# Fitting a minibinder to an AcrR-family regulator

The starting design is a 64-residue, four-helix minibinder that sits against a largely helical face of its target, an AcrR-family DNA-binding transcriptional regulator from Actinomycetes. Every structure and binding outcome here is a computed, presumably reasonable guess, not a measurement.

Target: MTPATRRRGGDLEAAIFDAVFAQLETVGYRRLTMEGVAAAARTGKAALYRRWRSKDELITDALKHVLPEPPTAPATGRVREDMLQILRTLRDTLLACRGAAFRVLKEESDDGKGLVHEVVRERLSTPVRDLLFQALEDAAARGEIRPAAATRQVANVGPAVIVYHNLTEGGAITDDYLVSVVDGILMPMLRP

Starting binder: MLSEKQKKNLEDFNSESVKKLVSFFEKHGFSFHHDLGKAFASLTEEERKEFVELAYEFAEEFFS

Backbone model:
Amino acid sequence: MTPATRRRGGDLEAAIFDAVFAQLETVGYRRLTMEGVAAAARTGKAALYRRWRSKDELITDALKHVLPEPPTAPATGRVREDMLQILRTLRDTLLACRGAAFRVLKEESDDGKGLVHEVVRERLSTPVRDLLFQALEDAAARGEIRPAAATRQVANVGPAVIVYHNLTEGGAITDDYLVSVVDGILMPMLRP
Amino acid sequence: MLSEKQKKNLEDFNSESVKKLVSFFEKHGFSFHHDLGKAFASLTEEERKEFVELAYEFAEEFFS
Repeated sequence: MTPATRRRGGDLEAAIFDAVFAQLETVGYRRLTMEGVAAAARTGKAALYRRWRSKDELITDALKHVLPEPPTAPATGRVREDMLQILRTLRDTLLACRGAAFRVLKEESDDGKGLVHEVVRERLSTPVRDLLFQALEDAAARGEIRPAAATRQVANVGPAVIVYHNLTEGGAITDDYLVSVVDGILMPMLRP
Repeated sequence: MLSEKQKKNLEDFNSESVKKLVSFFEKHGFSFHHDLGKAFASLTEEERKEFVELAYEFAEEFFS
């Protein structure tokens, strides 16, 4: 009787994706190579090339693995809580990809927009920006905030500050930090 | 003033939107304190409008 020995493709794939994010964090998109990922994942280059033809395909699949379904509107009836929940989703996603998503976007843009850019835009940046704007519009409609503050410009302040922090600090974005952004910056801009 | 770690992290992002936002944050004390509420409260109304415009330019570069 042979024990059921299955190829642990899921475990290997997860190790490969973790190596992708670790390499993006340490050497960046331009210096990331299939060889480097294979070494970091403790596997052969042939195993990677069987599944992915290029680093862009590999990085895209790694991102799809950790990016959540697009978030839905919290719709709590309170703009403060709605914004905080949406920004927590952005923070949690940045953590899941080790902050690499937005660094890759910039570096890929220098080489031409492609698969990585589209995945991040579709699953993260567009939904977050639209939900924040929707939260502002809804708050204005119920009289909670100044109508003039319900703009796409204002809706993007939170995401911009959070991504700036990610690019400059590189560390975890704490809930206390998110609260400080919402209460110290966003709410003062919104109140009548 | 940005820390040495912050300066190193930004060296790979040579874009005008990043440079403008960094300059604004350094000028108004944002980068040093993480006390964002105090720094924001110190801005004039004109400076708040500038902050929103710079944040939007930054967001357009990284999100669209």

Below, residues numbered up to 64 belong to the binder, and those above 100 to the target. Binder helix 1 lies along target Thr168 and Glu169, helix 2 gathers around Tyr164, and helix 3 covers Ile185. Helix 4 lays hydrophobic side chains across Val157, Ala160 and Val163 and forms salt bridges with Lys106 and Arg129. Just beyond it, binder Phe63 settles between target Phe102 and Pro159.

Each mutant is built from and compared with the baseline, the best design so far.

## The tail and the central helix

When Phe25Tyr, Leu36Tyr, Glu61Lys and Phe63Asn are introduced into the starting design, predicted binding is weakened. Asn63 hydrogen-bonds to target Arg129 but gives up Phe102, Pro159 and Val163, while reversing the charge at 61 removes the salt bridge to Lys106. These losses plausibly outweigh the wider reach of Tyr36.

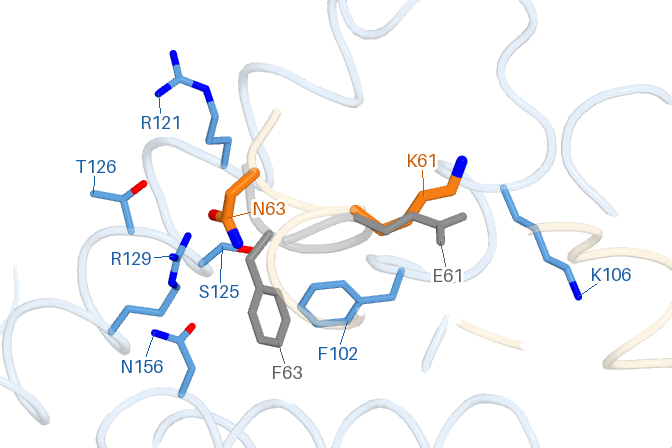
Phe63Asn and Glu61Lys near target Phe102, Lys106 and Arg129, with old side chains gray, new ones orange and target residues blue. In every panel, a dashed line is a polar contact in that particular model; the discussion ignores those that don't recur across predictions.

Carrying Leu21Phe, Phe40Pro, Ala55His and Phe63Tyr, the binder is predicted to bind far worse than the baseline. Pro40 loses target Pro188 and Met189 and may distort helix 3. His55 and Tyr63 both find new hydrogen bonds, but their extra bulk and polarity may suit the surface around Ala160 poorly.

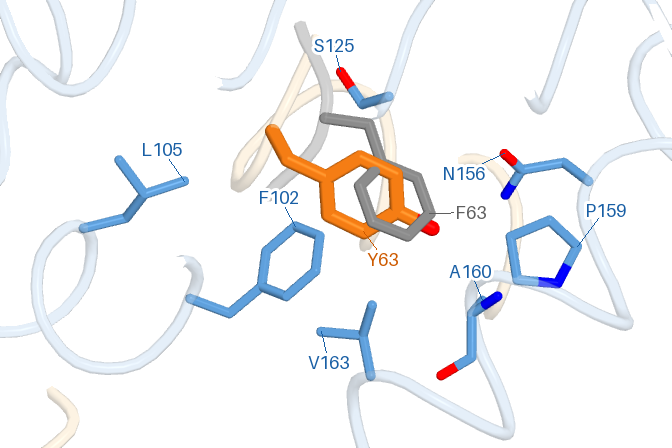
Phe63Tyr beside target Phe102, Pro159 and Ala160.

With Phe13Tyr, Ser15Asn, Phe25Gly and Phe58Gln, the modelled grip is worse. Gln58 hydrogen-bonds to the backbone of target Ala160 but leaves Tyr164 and Leu167, and Gly25 only grazes Tyr164. Stripping nonpolar cover from that tyrosine is a likely cost.

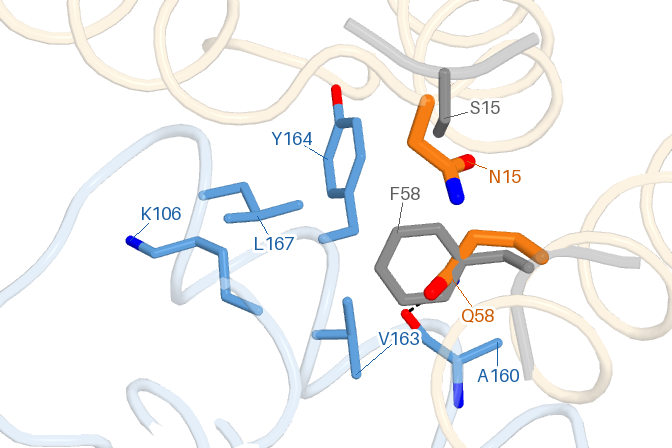
Phe58Gln and Ser15Asn with target Lys106, Ala160 and Tyr164.

## The hydrophobic patch around target Val157 and Ile185

When Phe13Gly, Leu21Asp, Phe51Ala and Val52Leu enter the baseline, predicted binding is greatly weakened. The mutant cannot be placed reliably, so only the old contacts offer clues. The swaps remove the rings that met target Leu167, Val157 and Ile185, and put a charge where leucine rested against Tyr164.

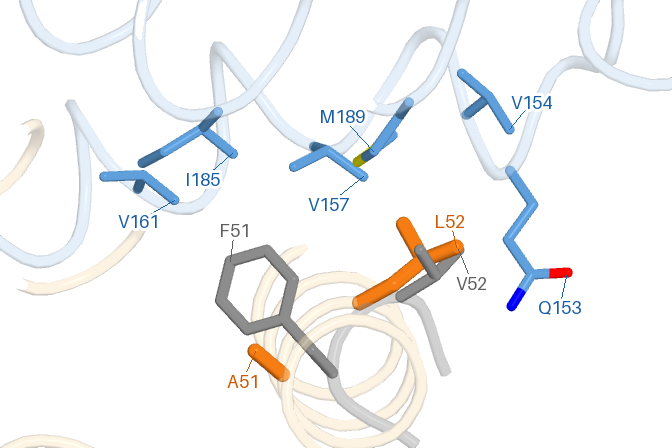
Val52Leu and Phe51Ala with target Val157 and Ile185.

Carrying Val18Leu, Leu36Pro, Phe40Tyr and Phe63Met, the binder is expected to bind much like the baseline, and the swaps are not kept. Met63 retains the neighbours of the old ring, suggesting that a flexible hydrophobic chain can stand in for it. Leu18 newly reaches target Tyr164 and Pro36 meets Ser180, but binder Phe51 slips off Ile185, so gains and losses may cancel.

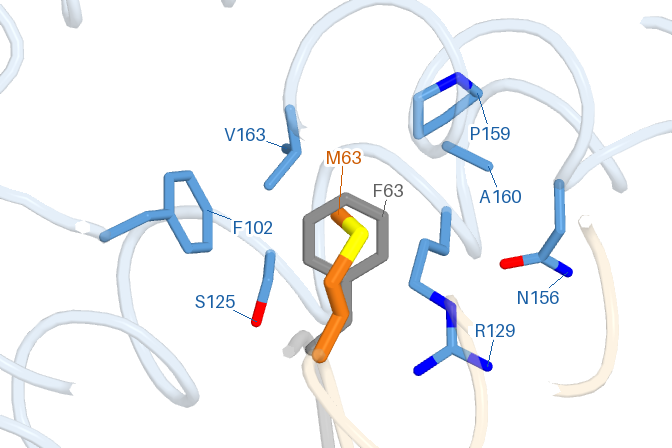
Phe63Met among target Phe102, Arg129 and Pro159.

With Phe13Gln, Arg48Gln, Tyr56Met and Phe58Tyr, the computed grip is worse. Both phenylalanines touched target Leu167, and neither replacement does. Met56 shifts from Arg152 and Asn156 toward Val154 and Val157, which apparently does not compensate.

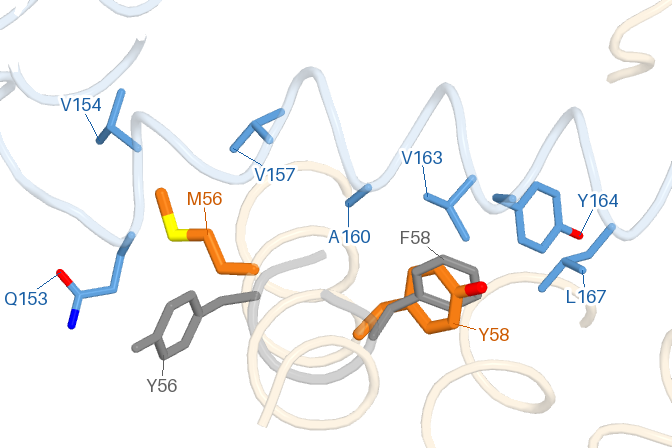
Phe58Tyr and Tyr56Met with target Val157, Tyr164 and Leu167.

Introducing Lys5Asn, Phe51Tyr, Val52Phe and Tyr56Ser leaves predicted binding essentially unchanged, so the baseline stands. Phe52 extends to target Ile185, Leu186 and Met189, while Tyr51 moves to Val161. Ser56 gains a hydrogen bond to Asn156, and position 5 loses one to Glu169. The new ring at 52 may cover ground that position 51 vacates.

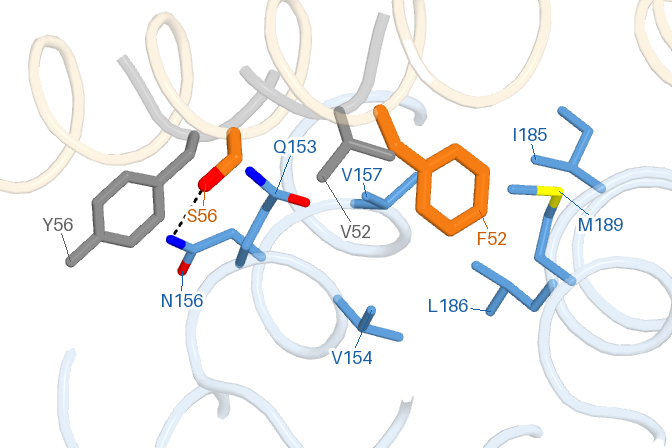
Val52Phe and Tyr56Ser with target Asn156, Val157 and Met189.

## The charged rim and the neighbouring rings

Carrying Asp12Asn, Phe25Ala, Tyr56Leu and Glu61Asp, the binder is predicted to bind far worse. Ala25 no longer reaches target Tyr164. Asp61 keeps its charge but loses the salt bridge to Lys106, probably because it is shorter. Removing the negative charge near target Glu107, through Asn12, does not rescue the mutant.

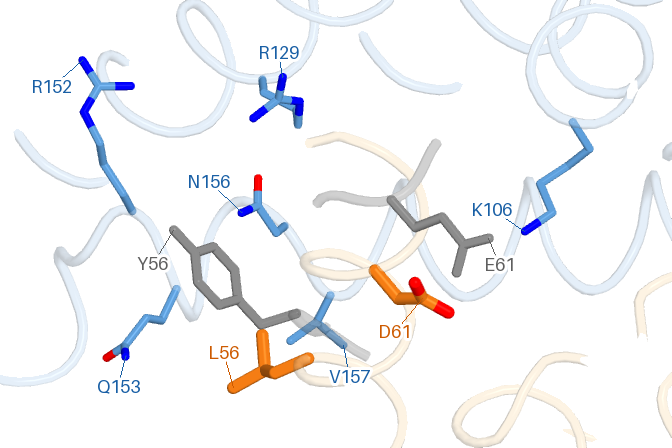
Tyr56Leu and Glu61Asp with target Lys106, Gln153 and Val157.

With Ser3Thr, Phe25Leu, Phe40Tyr and Phe63Met, the modelled grip is about the same, and nothing is carried forward. Leu25 still leans on target Tyr164, Tyr40 still covers Ile185, Pro188 and Met189, and Met63 occupies the old ring's site. Thr3 stays off the target. Preserved packing fits the unchanged outcome.

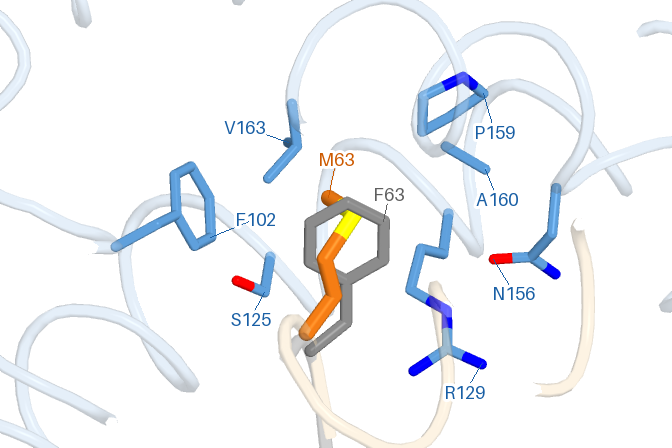
Phe63Met with target Phe102, Ser125 and Val163.

When Phe30Thr, Phe40Thr, Phe51Val and Val52Trp are introduced, predicted binding falls sharply. No dependable bound arrangement emerges. The replaced phenylalanines all lay on or near target Ile185, so shrinking them may hollow out this patch or the binder's own core, while tryptophan may be too large at 52.

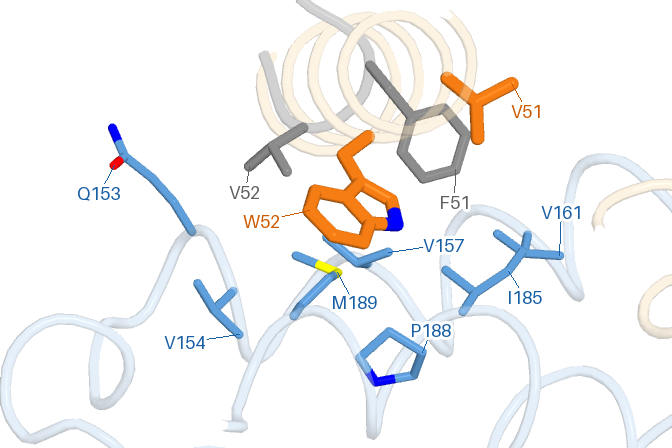
Val52Trp and Phe51Val with target Val157, Ile185 and Met189.

## The surface around target Pro159

Carrying Val18Leu, His33Asn, Ala59Val and Phe63Met, the binder is predicted to bind better, and this mutant becomes the baseline. Where Ala59 met only target Asn156, valine also reaches Arg129 and Ala160. Leu18 adds contact with Tyr164, Met63 preserves the tail's packing, and Asn33 has no lasting partner. Leu18 and Met63 appeared together earlier without a gain, which makes Val59 an attractive explanation, though no mutant isolates it.

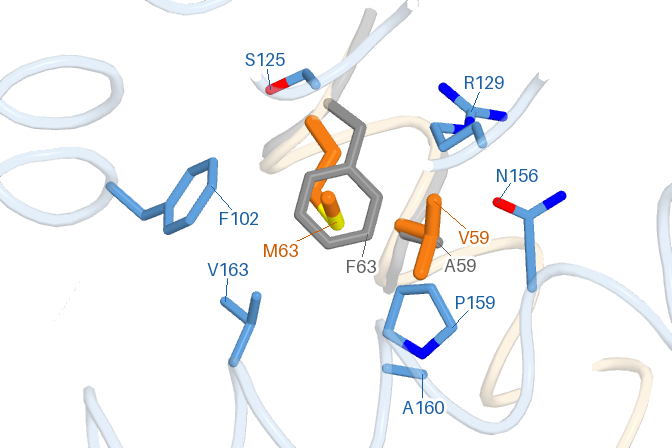
Phe63Met and Ala59Val with target Arg129, Asn156 and Ala160.

With Lys8Arg, Phe25Leu, Phe51Glu and Met63Glu, the expected grip is far worse than that of the new baseline. The mutant's position on the target is uncertain. Since Leu25 was tolerated before and Lys8 made no stable contact, suspicion falls on the glutamates. Burying charge against target Val157 and Ile185, or Phe102 and Pro159, should be costly.

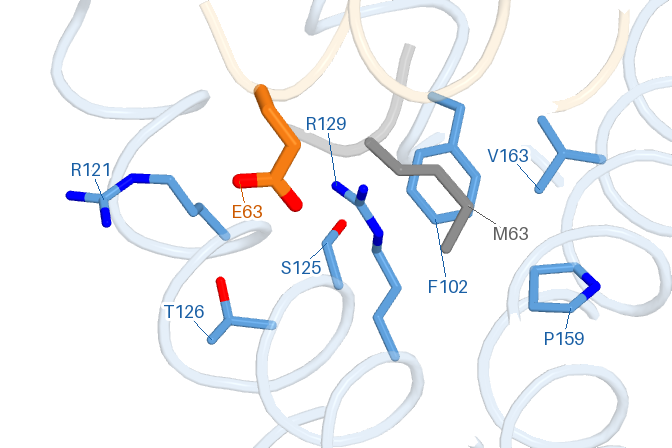
Met63Glu, laid onto the earlier design's pose, with target Phe102, Arg129 and Pro159.

## The middle loop and target Tyr164 and Tyr177

When Phe30Tyr, Phe32Trp, Leu36Tyr and Glu61Gln enter the baseline, computed binding is weakened. Trp32 keeps target Tyr164 and finds Thr168 but abandons His165, Glu169 and Tyr177. Neutral Gln61 loses the salt bridge to Lys106. A new hydrogen bond from Tyr36 to Tyr177 seems insufficient to make up for this.

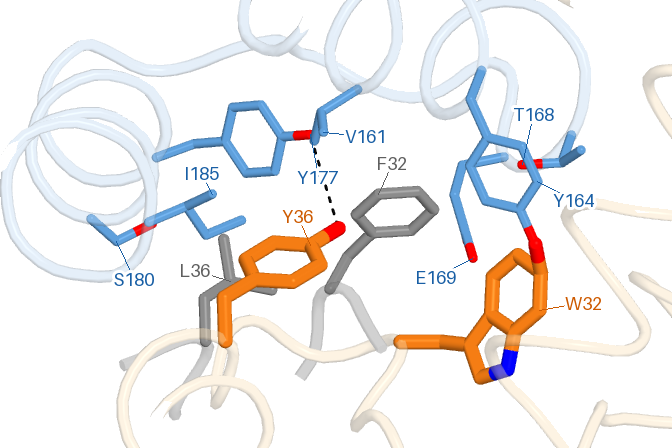
Leu36Tyr and Phe32Trp with target Tyr164, Thr168 and Tyr177.

Carrying Leu18Ile, Leu21Arg, Phe30Val and Phe32Asp, the binder is expected to bind worse. Ile18 and Arg21 still touch target Tyr164, but Asp32 holds none of the old ring's contacts, and binder Leu36 leaves Tyr177 and Val181. The loop appears to have lost a hydrophobic anchor.

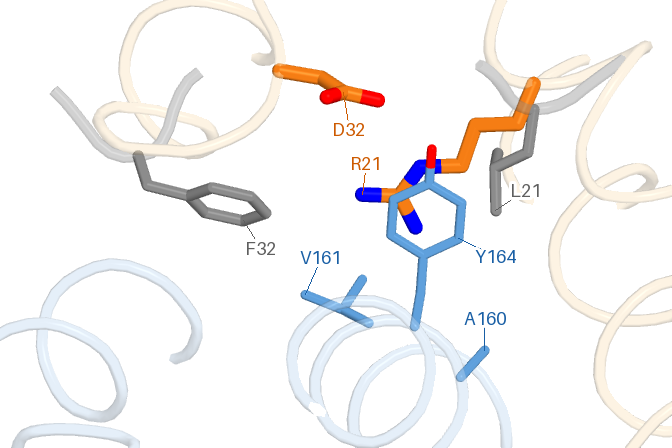
Phe32Asp and Leu21Arg near target Val161 and Tyr164, with the old binder laid onto the new pose.

With Val22Ala, Phe32Ile, Leu36Pro and Phe62Ile, the predicted grip is better, and all these swaps join the baseline. Ile32 trades target Tyr164 for Ile173 while keeping His165, Glu169 and Tyr177. Ile62 turns from Lys106 and Leu167 to Phe102. Ala22 and Pro36 retain their predecessors' partners, and helix 1 gains contact with Thr168. Smaller side chains may let the binder seat more closely, but the credit cannot be divided.

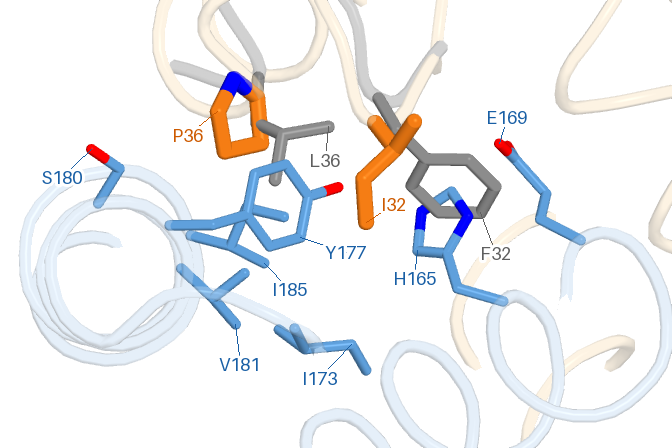
Leu36Pro and Phe32Ile with target His165, Ile173 and Tyr177.

When Gln6Arg, Phe25Val, Ile32Leu and Phe58Val are introduced into this baseline, predicted binding is weakened. Arg6 forms a salt bridge with target Glu169, but Val25 scarcely reaches Tyr164 and Val58 keeps only Val163. Leu32 leaves the Ile173 site for Val161 and Tyr164. The lost packing probably outweighs the new charge pair.

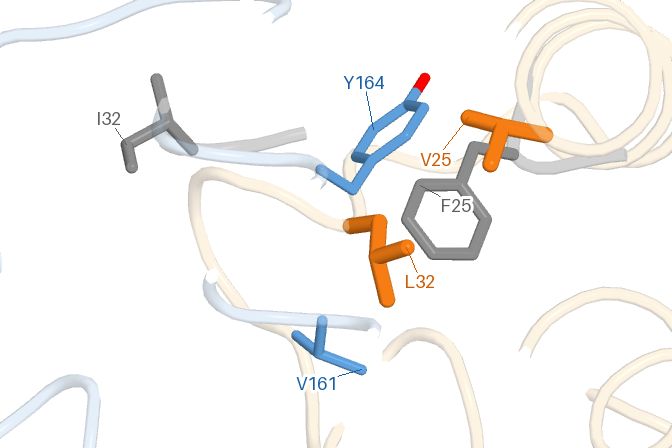
Ile32Leu and Phe25Val near target Val161 and Tyr164, with the old binder laid onto the new pose.

## The whole interface

The best design carries Val18Leu, Val22Ala, Phe32Ile, His33Asn, Leu36Pro, Ala59Val, Phe62Ile and Phe63Met. It is predicted to bind far better than the start, with a confidently modelled interface.

Final binder: MLSEKQKKNLEDFNSESLKKLASFFEKHGFSINHDPGKAFASLTEEERKEFVELAYEFVEEIMS

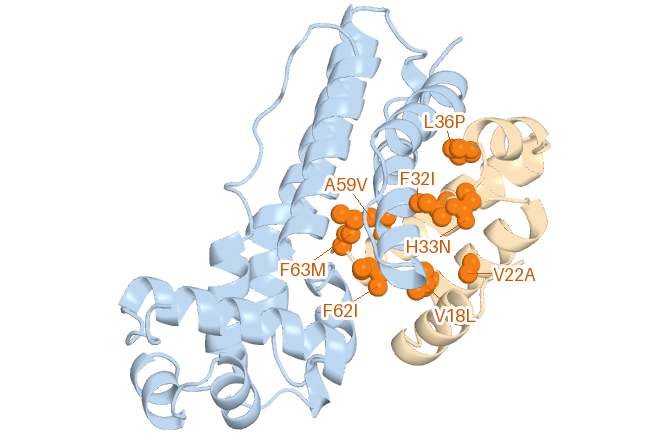
The final complex, with the target pale blue, the binder pale orange and side chains that differ from the start as orange spheres.

Because swaps come in groups, lessons about single positions are inferences. The predictions favor a broad hydrophobic face built on binder rings: Phe13 and Phe58 against target Leu167, Phe58 also against Tyr164, and aromatic side chains at 40 and 51 near Ile185. Tyr164 seems best covered when Leu18 and Leu21 are joined by a large nonpolar residue at 25.

Around these, the predictions favor moderate-sized nonpolar side chains: Ile32 by target Ile173, Pro36 by Tyr177, and Val59, Ile62 and Met63 across the Pro159 and Phe102 region. At the rim, they favor keeping Glu61 paired with target Lys106. They disfavor charged or polar side chains at 63, charge at 21, 32 or 51, small replacements for the central rings, and trading nonpolar packing for an isolated hydrogen bond or salt bridge.